User: How does a small helical protein grip a site crowded with arginines, where charged groups sit right beside exposed nonpolar side chains? The target is a nuclease from Chloroflexota, possibly just one domain, and the binder is a 70-residue minibinder.

Target: MLRHALVTLTLLVLVACGKSNVAPTPPMAYPSMPTDLPRAEMVRVVDGDTIQVRINGQLERVRLIGIDTPEAVDPRRPVECFGREASEHARQLLNVPYVRLEADPSQDSRDRFGRMLRYVWLEDGRMVNLEQLLGGYAFEYTFRVPYAYQAEFKAAERIAREDQVGLWAPETCGGENFPLE

Starting binder: MRKMTEEEMKEALEFHLEYAEEMIAKGEDDIDEIIKVGLDLLQTEAEEKGIEFSYEDKKEVAKKVDEALK

Predicted structure:
């Protein structure tokens, strides 16, 4: 409740902007991290939407639900615009000893490749999936059915696009996902 | 980390081909994703053994797997 009050106040302030200032994108409601989420030890960042962790001594790959970052790791294909930046941003966020993993009952626990499908939380309460969208490092991605935070993720993508940050900026990718050649 | 030997590279290629064939047999048709996941599995194993799986090593495996699947 207190967390949503700050966002609500920010939203009210933004409504007061005049015409010479383009109406700012309304702030999204940042979700609260659930209590008692399982911990996983960080091992490495694979790319901007995939990480490797250790759980009970076992290595696991985690695919971040709801996002798709530009290609940066397939050696057969050119790196896509902002793909390296998306991977590096994930590494900066995930320079921590462990994370908390949230499953989504509306999604399979693992994808067809055996990767865990999770929201990845930092101990400070930020969700890495959502931070990748807010910074303009990812596109929102819905596979088959809506996921729990879909509305928040679509709003975060819209905020990043309208604020022209990251891959959405004209000087970077202009919102396009193209190979760098 | 030490460089991967020629024999280790051959074993890596064989591993990836077996993985890719298994995924295709299960009905997966996203060849690009199959190849990327296979490379990640190899990266994981190499790191556990203290072996460098370099960009050039990855490129060689990916190219050969891609060719074998066509």
């Amino acid at each position: 409740m207190l967390r949503h009050a700050l966002v609500t106040l920010t939203l009210l302030v933004l409504v007061a902007c005049g015409k010479s200032n383009v109406a700012p994108t309304p702030p999204m409601a940042y979700p609260s991290m659930p209590t008692d989420l399982p911990r996983a030890e960080m091992v490495r960042v694979v790319d901007g939407d995939t990480i490797q962790v250790r759980i009970n001594g076992q290595l696991e790959r985690v695919r971040l639900i709801g996002i798709d970052t530009p290609e940066a790791v397939d050696p057969r294909r050119p790196v896509e615009c902002f793909g390296r930046e998306a991977s590096e941003h994930a590494r900066q966020l995930l320079n921590v000893p462990y994370v908390r993993l949230e499953a989504d009952p509306s999604q399979d626990s693992r994808d067809r490749f055996g990767r865990m499908l999770r929201y990845v939380w930092l101990e400070d309460g930020r969700m890495v999936n959502l931070e990748q969208l807010l910074g303009g490092y990812a596109f929102e991605y819905t596979f088959r059915v809506p996921y729990a935070y879909q509305a928040e993720f679509k709003a975060a993508e819209r905020i990043a696009r309208e604020d022209q940050v990251g891959l959405w900026a004209p000087e970077t990718c202009g919102g396009e996902n193209f190979p760098l050649e | 980390m030490r460089k991967m030997t020629e024999e280790e590279m051959k074993e890596a290629l064989e591993f990836h081909l077996e993985y890719a064939e298994e995924m295709i047999a299960k009905g997966e048709d996203d060849i690009d994703e199959i190849i990327k996941v296979g490379l990640d599995l190899l990266q994981t194993e190499a790191e556990e053994k203290g072996i460098e799986f370099s960009y050039e090593d990855k490129k060689e495996v990916a190219k050969k797997v891609d060719e074998a699947l066509k």

Advisor: It has to accommodate both charge and shape. The binder's second helix runs from the target's strands, around R44, to loops bearing P75, R76, R112 and F113. Its first helix and the following loop meet F113 and R112, while its third helix meets P75 and R76. All structures and binding changes here are predicted, not measured. Each trial makes one mutation in the incumbent, the best design so far.

User: In terms of binding, is L41K an improvement or a regression over the starting design?

Advisor: Neither; it is predicted to perform on par, so the incumbent stays. Binder L41, in the second helix, only grazes target R61. The lysine variant cannot be placed reliably, so its contacts are unknown.

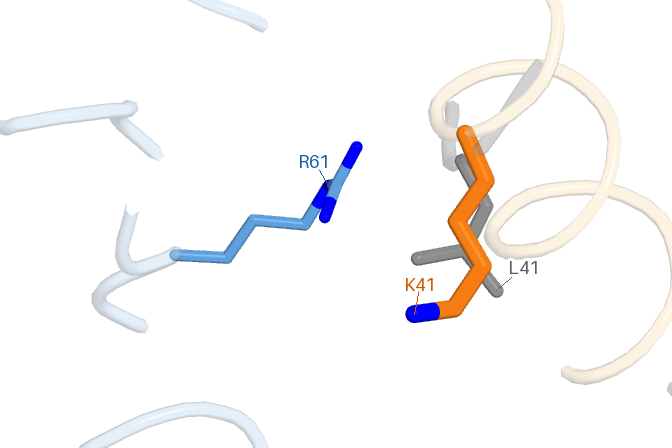
L41K near target R61, with the old side chain gray, the new one orange and the target's residues blue. In every panel, a dashed line is a polar contact in that particular model; the discussion ignores those that don't recur across predictions.

User: Does E28R cost us anything in binding?

Advisor: Yes, predicted binding drops, and the mutation is discarded. Binder loop residue E28 rests against target R112 and forms a salt bridge with it. The variant's pose is uncertain, but arginine probably turns that attraction into repulsion.

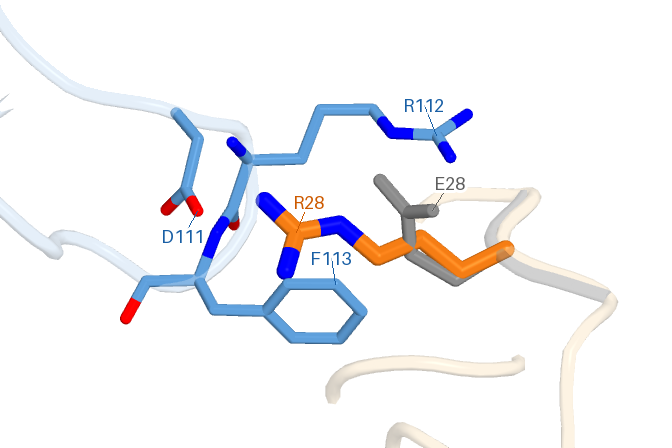
E28R laid onto the earlier design's pose, with target D111, R112 and F113.

User: What's the binding outcome of Y55W?

Advisor: A predicted improvement, making this the incumbent. In the binder's third helix, Y55 lies against target P75, whereas tryptophan also reaches V73 and D74. The larger ring plausibly covers more of that loop. Elsewhere, binder D32 gains a salt bridge to target R77, while binder Q43 and T44 lose some packing against the strands.

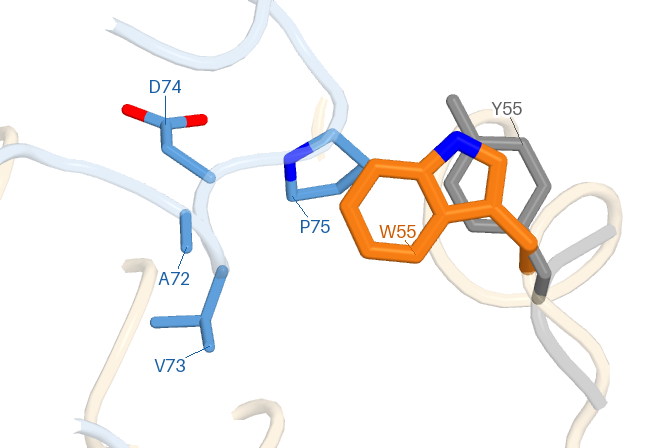
Y55W with target A72, V73, D74 and P75.

User: Is Y19L an improvement or a regression over that incumbent?

Advisor: A large predicted regression, so tyrosine stays. Binder Y19, in the first helix, only brushes target F113, and the leucine variant has no dependable pose. So faint a contact does not explain the loss.

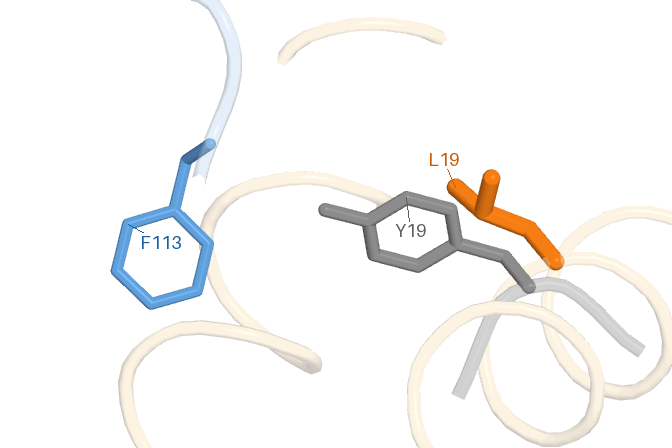
Y19L with target F113.

User: Is there a binding cost to E33K?

Advisor: Yes, a large computed loss, and it is dropped. Binder E33, in the second helix, sits against target F113 and pairs with R115. The variant's placement is unresolved, but lysine would presumably be repelled by that arginine.

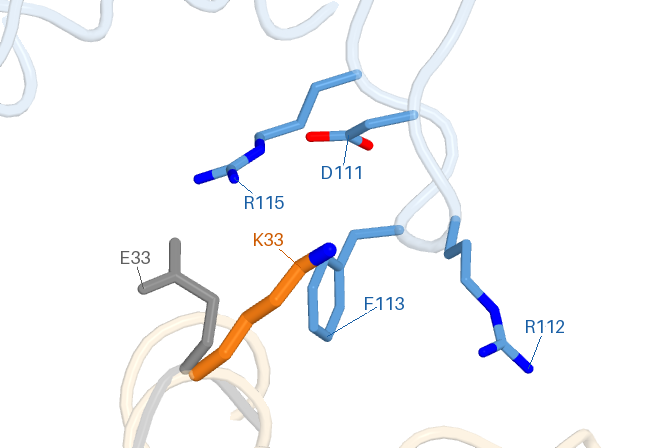
E33K laid onto the earlier design's pose, with target D111, R112, F113 and R115.

User: What happens to binding with E28K?

Advisor: A large predicted reduction, leaving the incumbent in place. The binder gives up its salt bridge from E28 to target R112, and no trustworthy pose emerges. Together with E28R, this suggests that positive charge is unwelcome here.

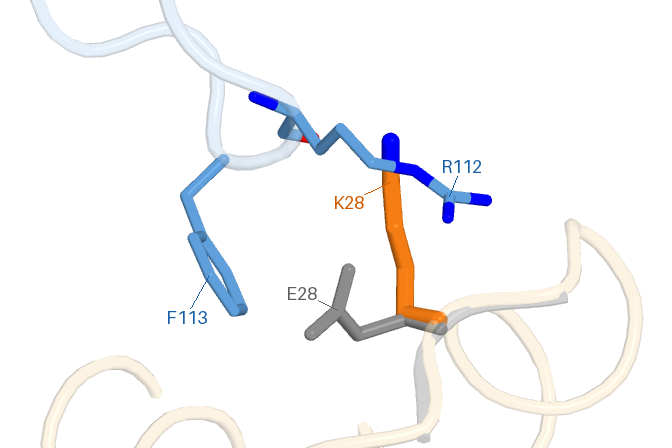
E28K laid onto the earlier design's pose, with target R112 and F113.

User: Is E28V a step forward or back in binding?

Advisor: A large step forward in the predictions, and V28 joins W55 in the incumbent. Valine trades the salt bridge for packing against target R112 and F113, while neighboring binder D29 takes up a salt bridge with R112. The loop thus seems to gain nonpolar contact and still satisfy the arginine. The basic replacements probably suffer from their charge or length more than from the missing glutamate.

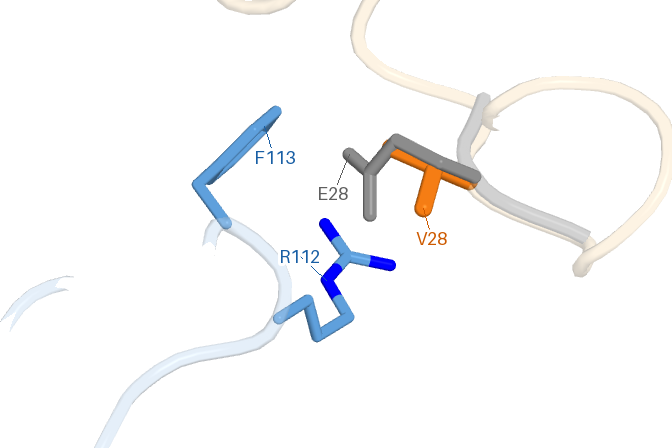
E28V with target R112 and F113.

User: Does L39M cost us any binding?

Advisor: Yes, modelled binding weakens, so leucine is kept. Binder L39, in the second helix, fits against target P75, which methionine hardly contacts. Binder K59 and A62 pick up contact with that proline, but branched leucine may suit its ring better than a flexible chain does.

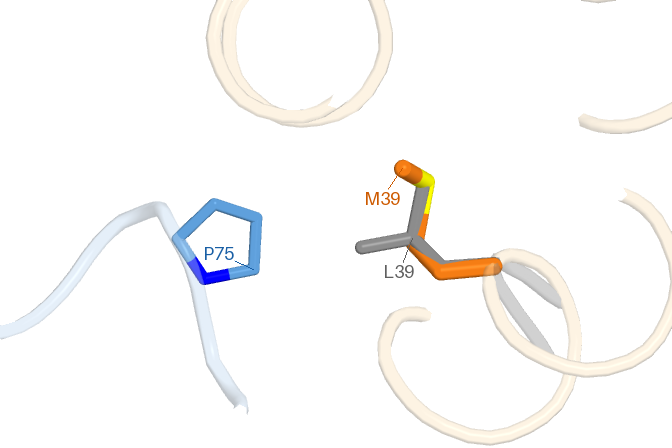
L39M with target P75.

User: What's the outcome for D66S?

Advisor: A large reduction in predicted binding, and it is set aside. Binder D66, in the third helix, lies along target R76 and forms a salt bridge with it; short, neutral serine only skims it. Binder D32 also loses its bridge to target R77. Weaker charge pairing with this loop is the likely cause.

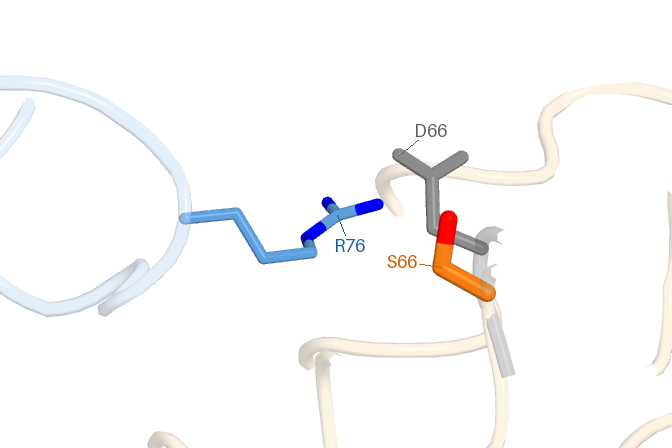
D66S with target R76.

User: Does K58D improve on the incumbent or fall behind it?

Advisor: It is predicted to fall far behind, so lysine remains. Binder K58, in the third helix, makes marginal contact with target P75, and aspartate actually makes more. However, binder D32 loses its bridge to target R77, and binder W55 loses contact with target D74. These indirect changes may account for the drop.

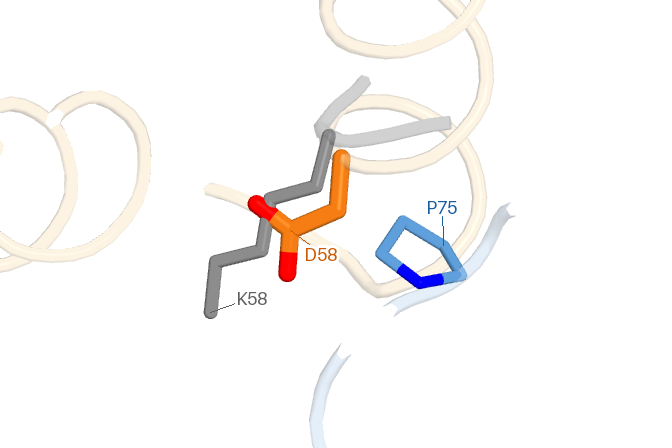
K58D with target P75.

User: Do we give up any binding with E47Y?

Advisor: Yes, a great deal by prediction, and it is not kept. Binder E47, in the second helix, forms a salt bridge with target R44, while tyrosine offers only a glancing touch on target V43. A bulky neutral ring apparently cannot replace the charge pair.

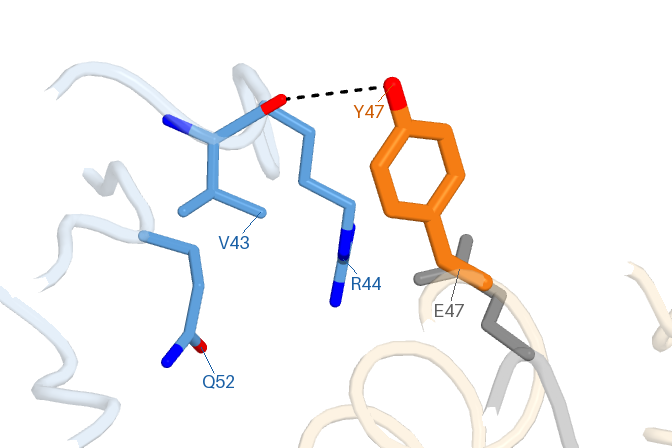
E47Y with target V43, R44 and Q52.

User: How does binding respond to E33M?

Advisor: No meaningful shift is predicted, so the binder keeps E33. Methionine preserves the packing against target F113 but loses the salt bridge to R115. That bridge therefore looks dispensable when packing remains, which points to added positive charge as the trouble with E33K.

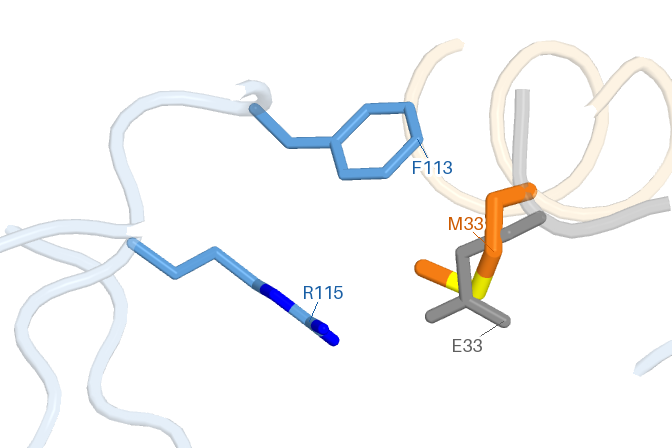
E33M with target F113 and R115.

User: For binding, is E47D an improvement or a regression?

Advisor: A computed improvement, and it enters the incumbent. Aspartate keeps the salt bridge to target R44, while binder K36 gains contact with target V73, and binder K59 with target P75. The shorter acid may hold the same charge pair with less flexibility, or let the helices settle more snugly.

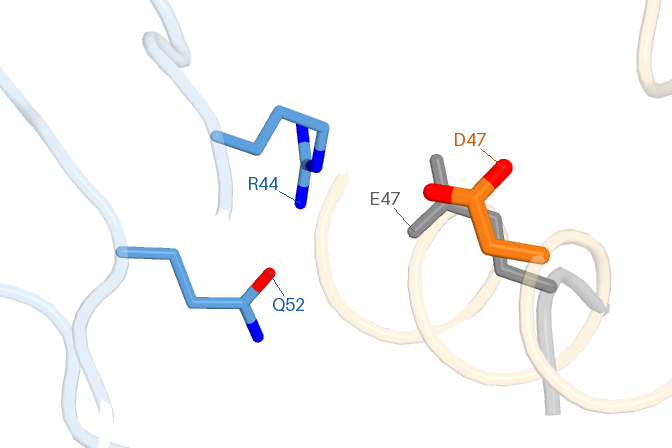
E47D with target R44 and Q52.

User: Does V61I carry a binding cost?

Advisor: No cost; predicted binding holds, and the incumbent is unchanged. Neither valine nor isoleucine at this position in the binder's third helix makes lasting contact with the target, which fits the neutral result.

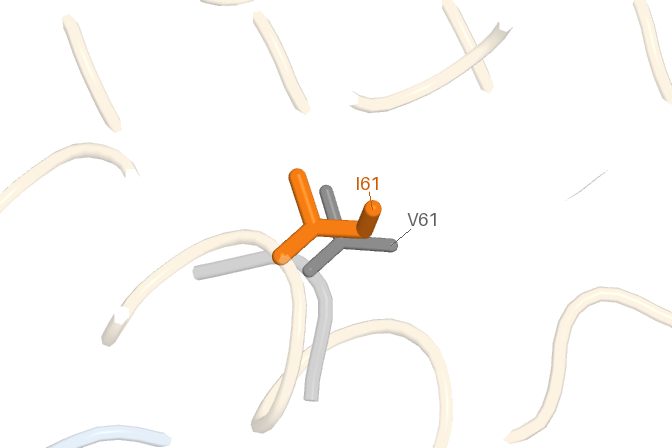
V61I, with no target residue close enough to be drawn.

User: What's the binding outcome of D66E?

Advisor: No meaningful predicted shift, so binder D66 stays. Glutamate retains both the packing and the salt bridge with target R76. Set beside D66S, this suggests that charge matters more here than exact length.

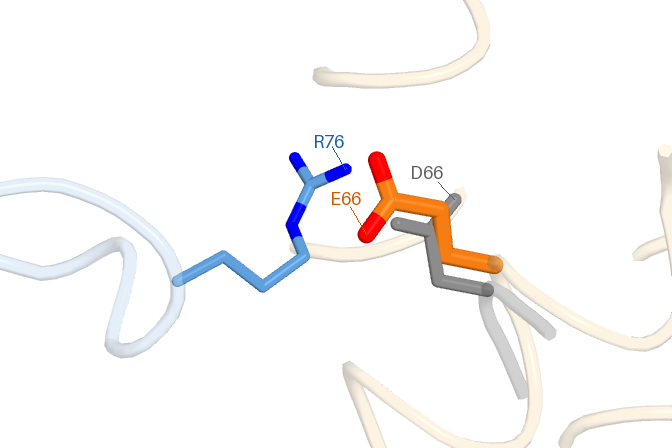
D66E with target R76.

User: Is L41I better or worse for binding than the incumbent?

Advisor: Neither; it is modelled as on par and is not adopted. Like leucine, isoleucine sits at the very edge of contact with target R61. Given the similar outcome with lysine, this binder position seems tolerant.

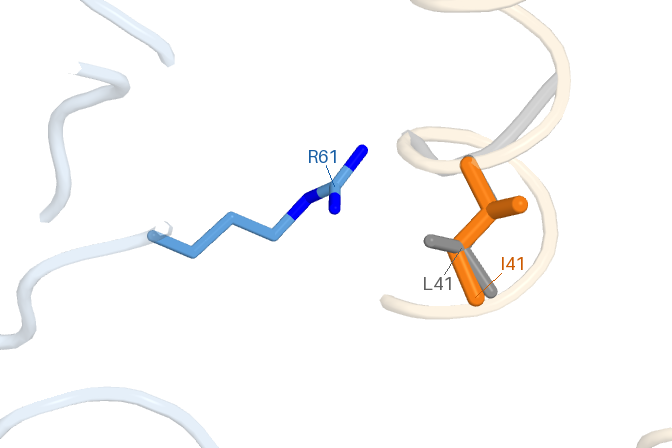
L41I with target R61.

User: Which design is best overall, and what does this target want from a binder?

Advisor: The best carries Y55W, E28V and E47D. It is predicted to bind far better than the starting design, and its interface is modelled with confidence.

Final binder: MRKMTEEEMKEALEFHLEYAEEMIAKGVDDIDEIIKVGLDLLQTEADEKGIEFSWEDKKEVAKKVDEALK

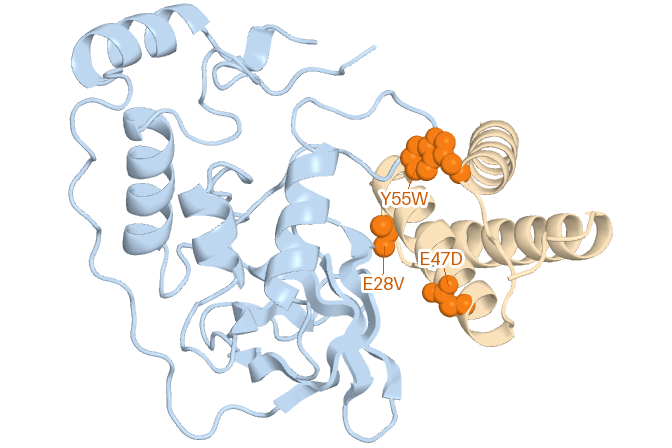
The whole final complex, with the target pale blue, the binder pale orange and the side chains that differ from the start as orange spheres.

The predictions favor acids facing target R44 and R76. At binder position 47, aspartate is preferred to glutamate, while either serves at 66. In the model, binder D29, D30, D32 and D40 also pair with target arginines, and binder K36 with target E71, though no trial tests these positions.

They also favor well-fitted nonpolar side chains against the target's loops: tryptophan at binder position 55 across target V73 to P75, leucine at 39 against target P75, and valine at 28 against target R112 and F113. Binder position 33 contacts the same phenylalanine with either glutamate or methionine, alongside the untested M23, I34 and V37. Binder Y19 and K58 are worth keeping, although their direct contacts do not explain why, whereas positions 41 and 61 tolerate the replacements tried.

On the binder, the predictions argue against positive charge at 28 or 33, tyrosine at 47, serine at 66 and methionine at 39. Each salt bridge deserves its own judgment, since some appear to anchor the interface and others can give way to good packing.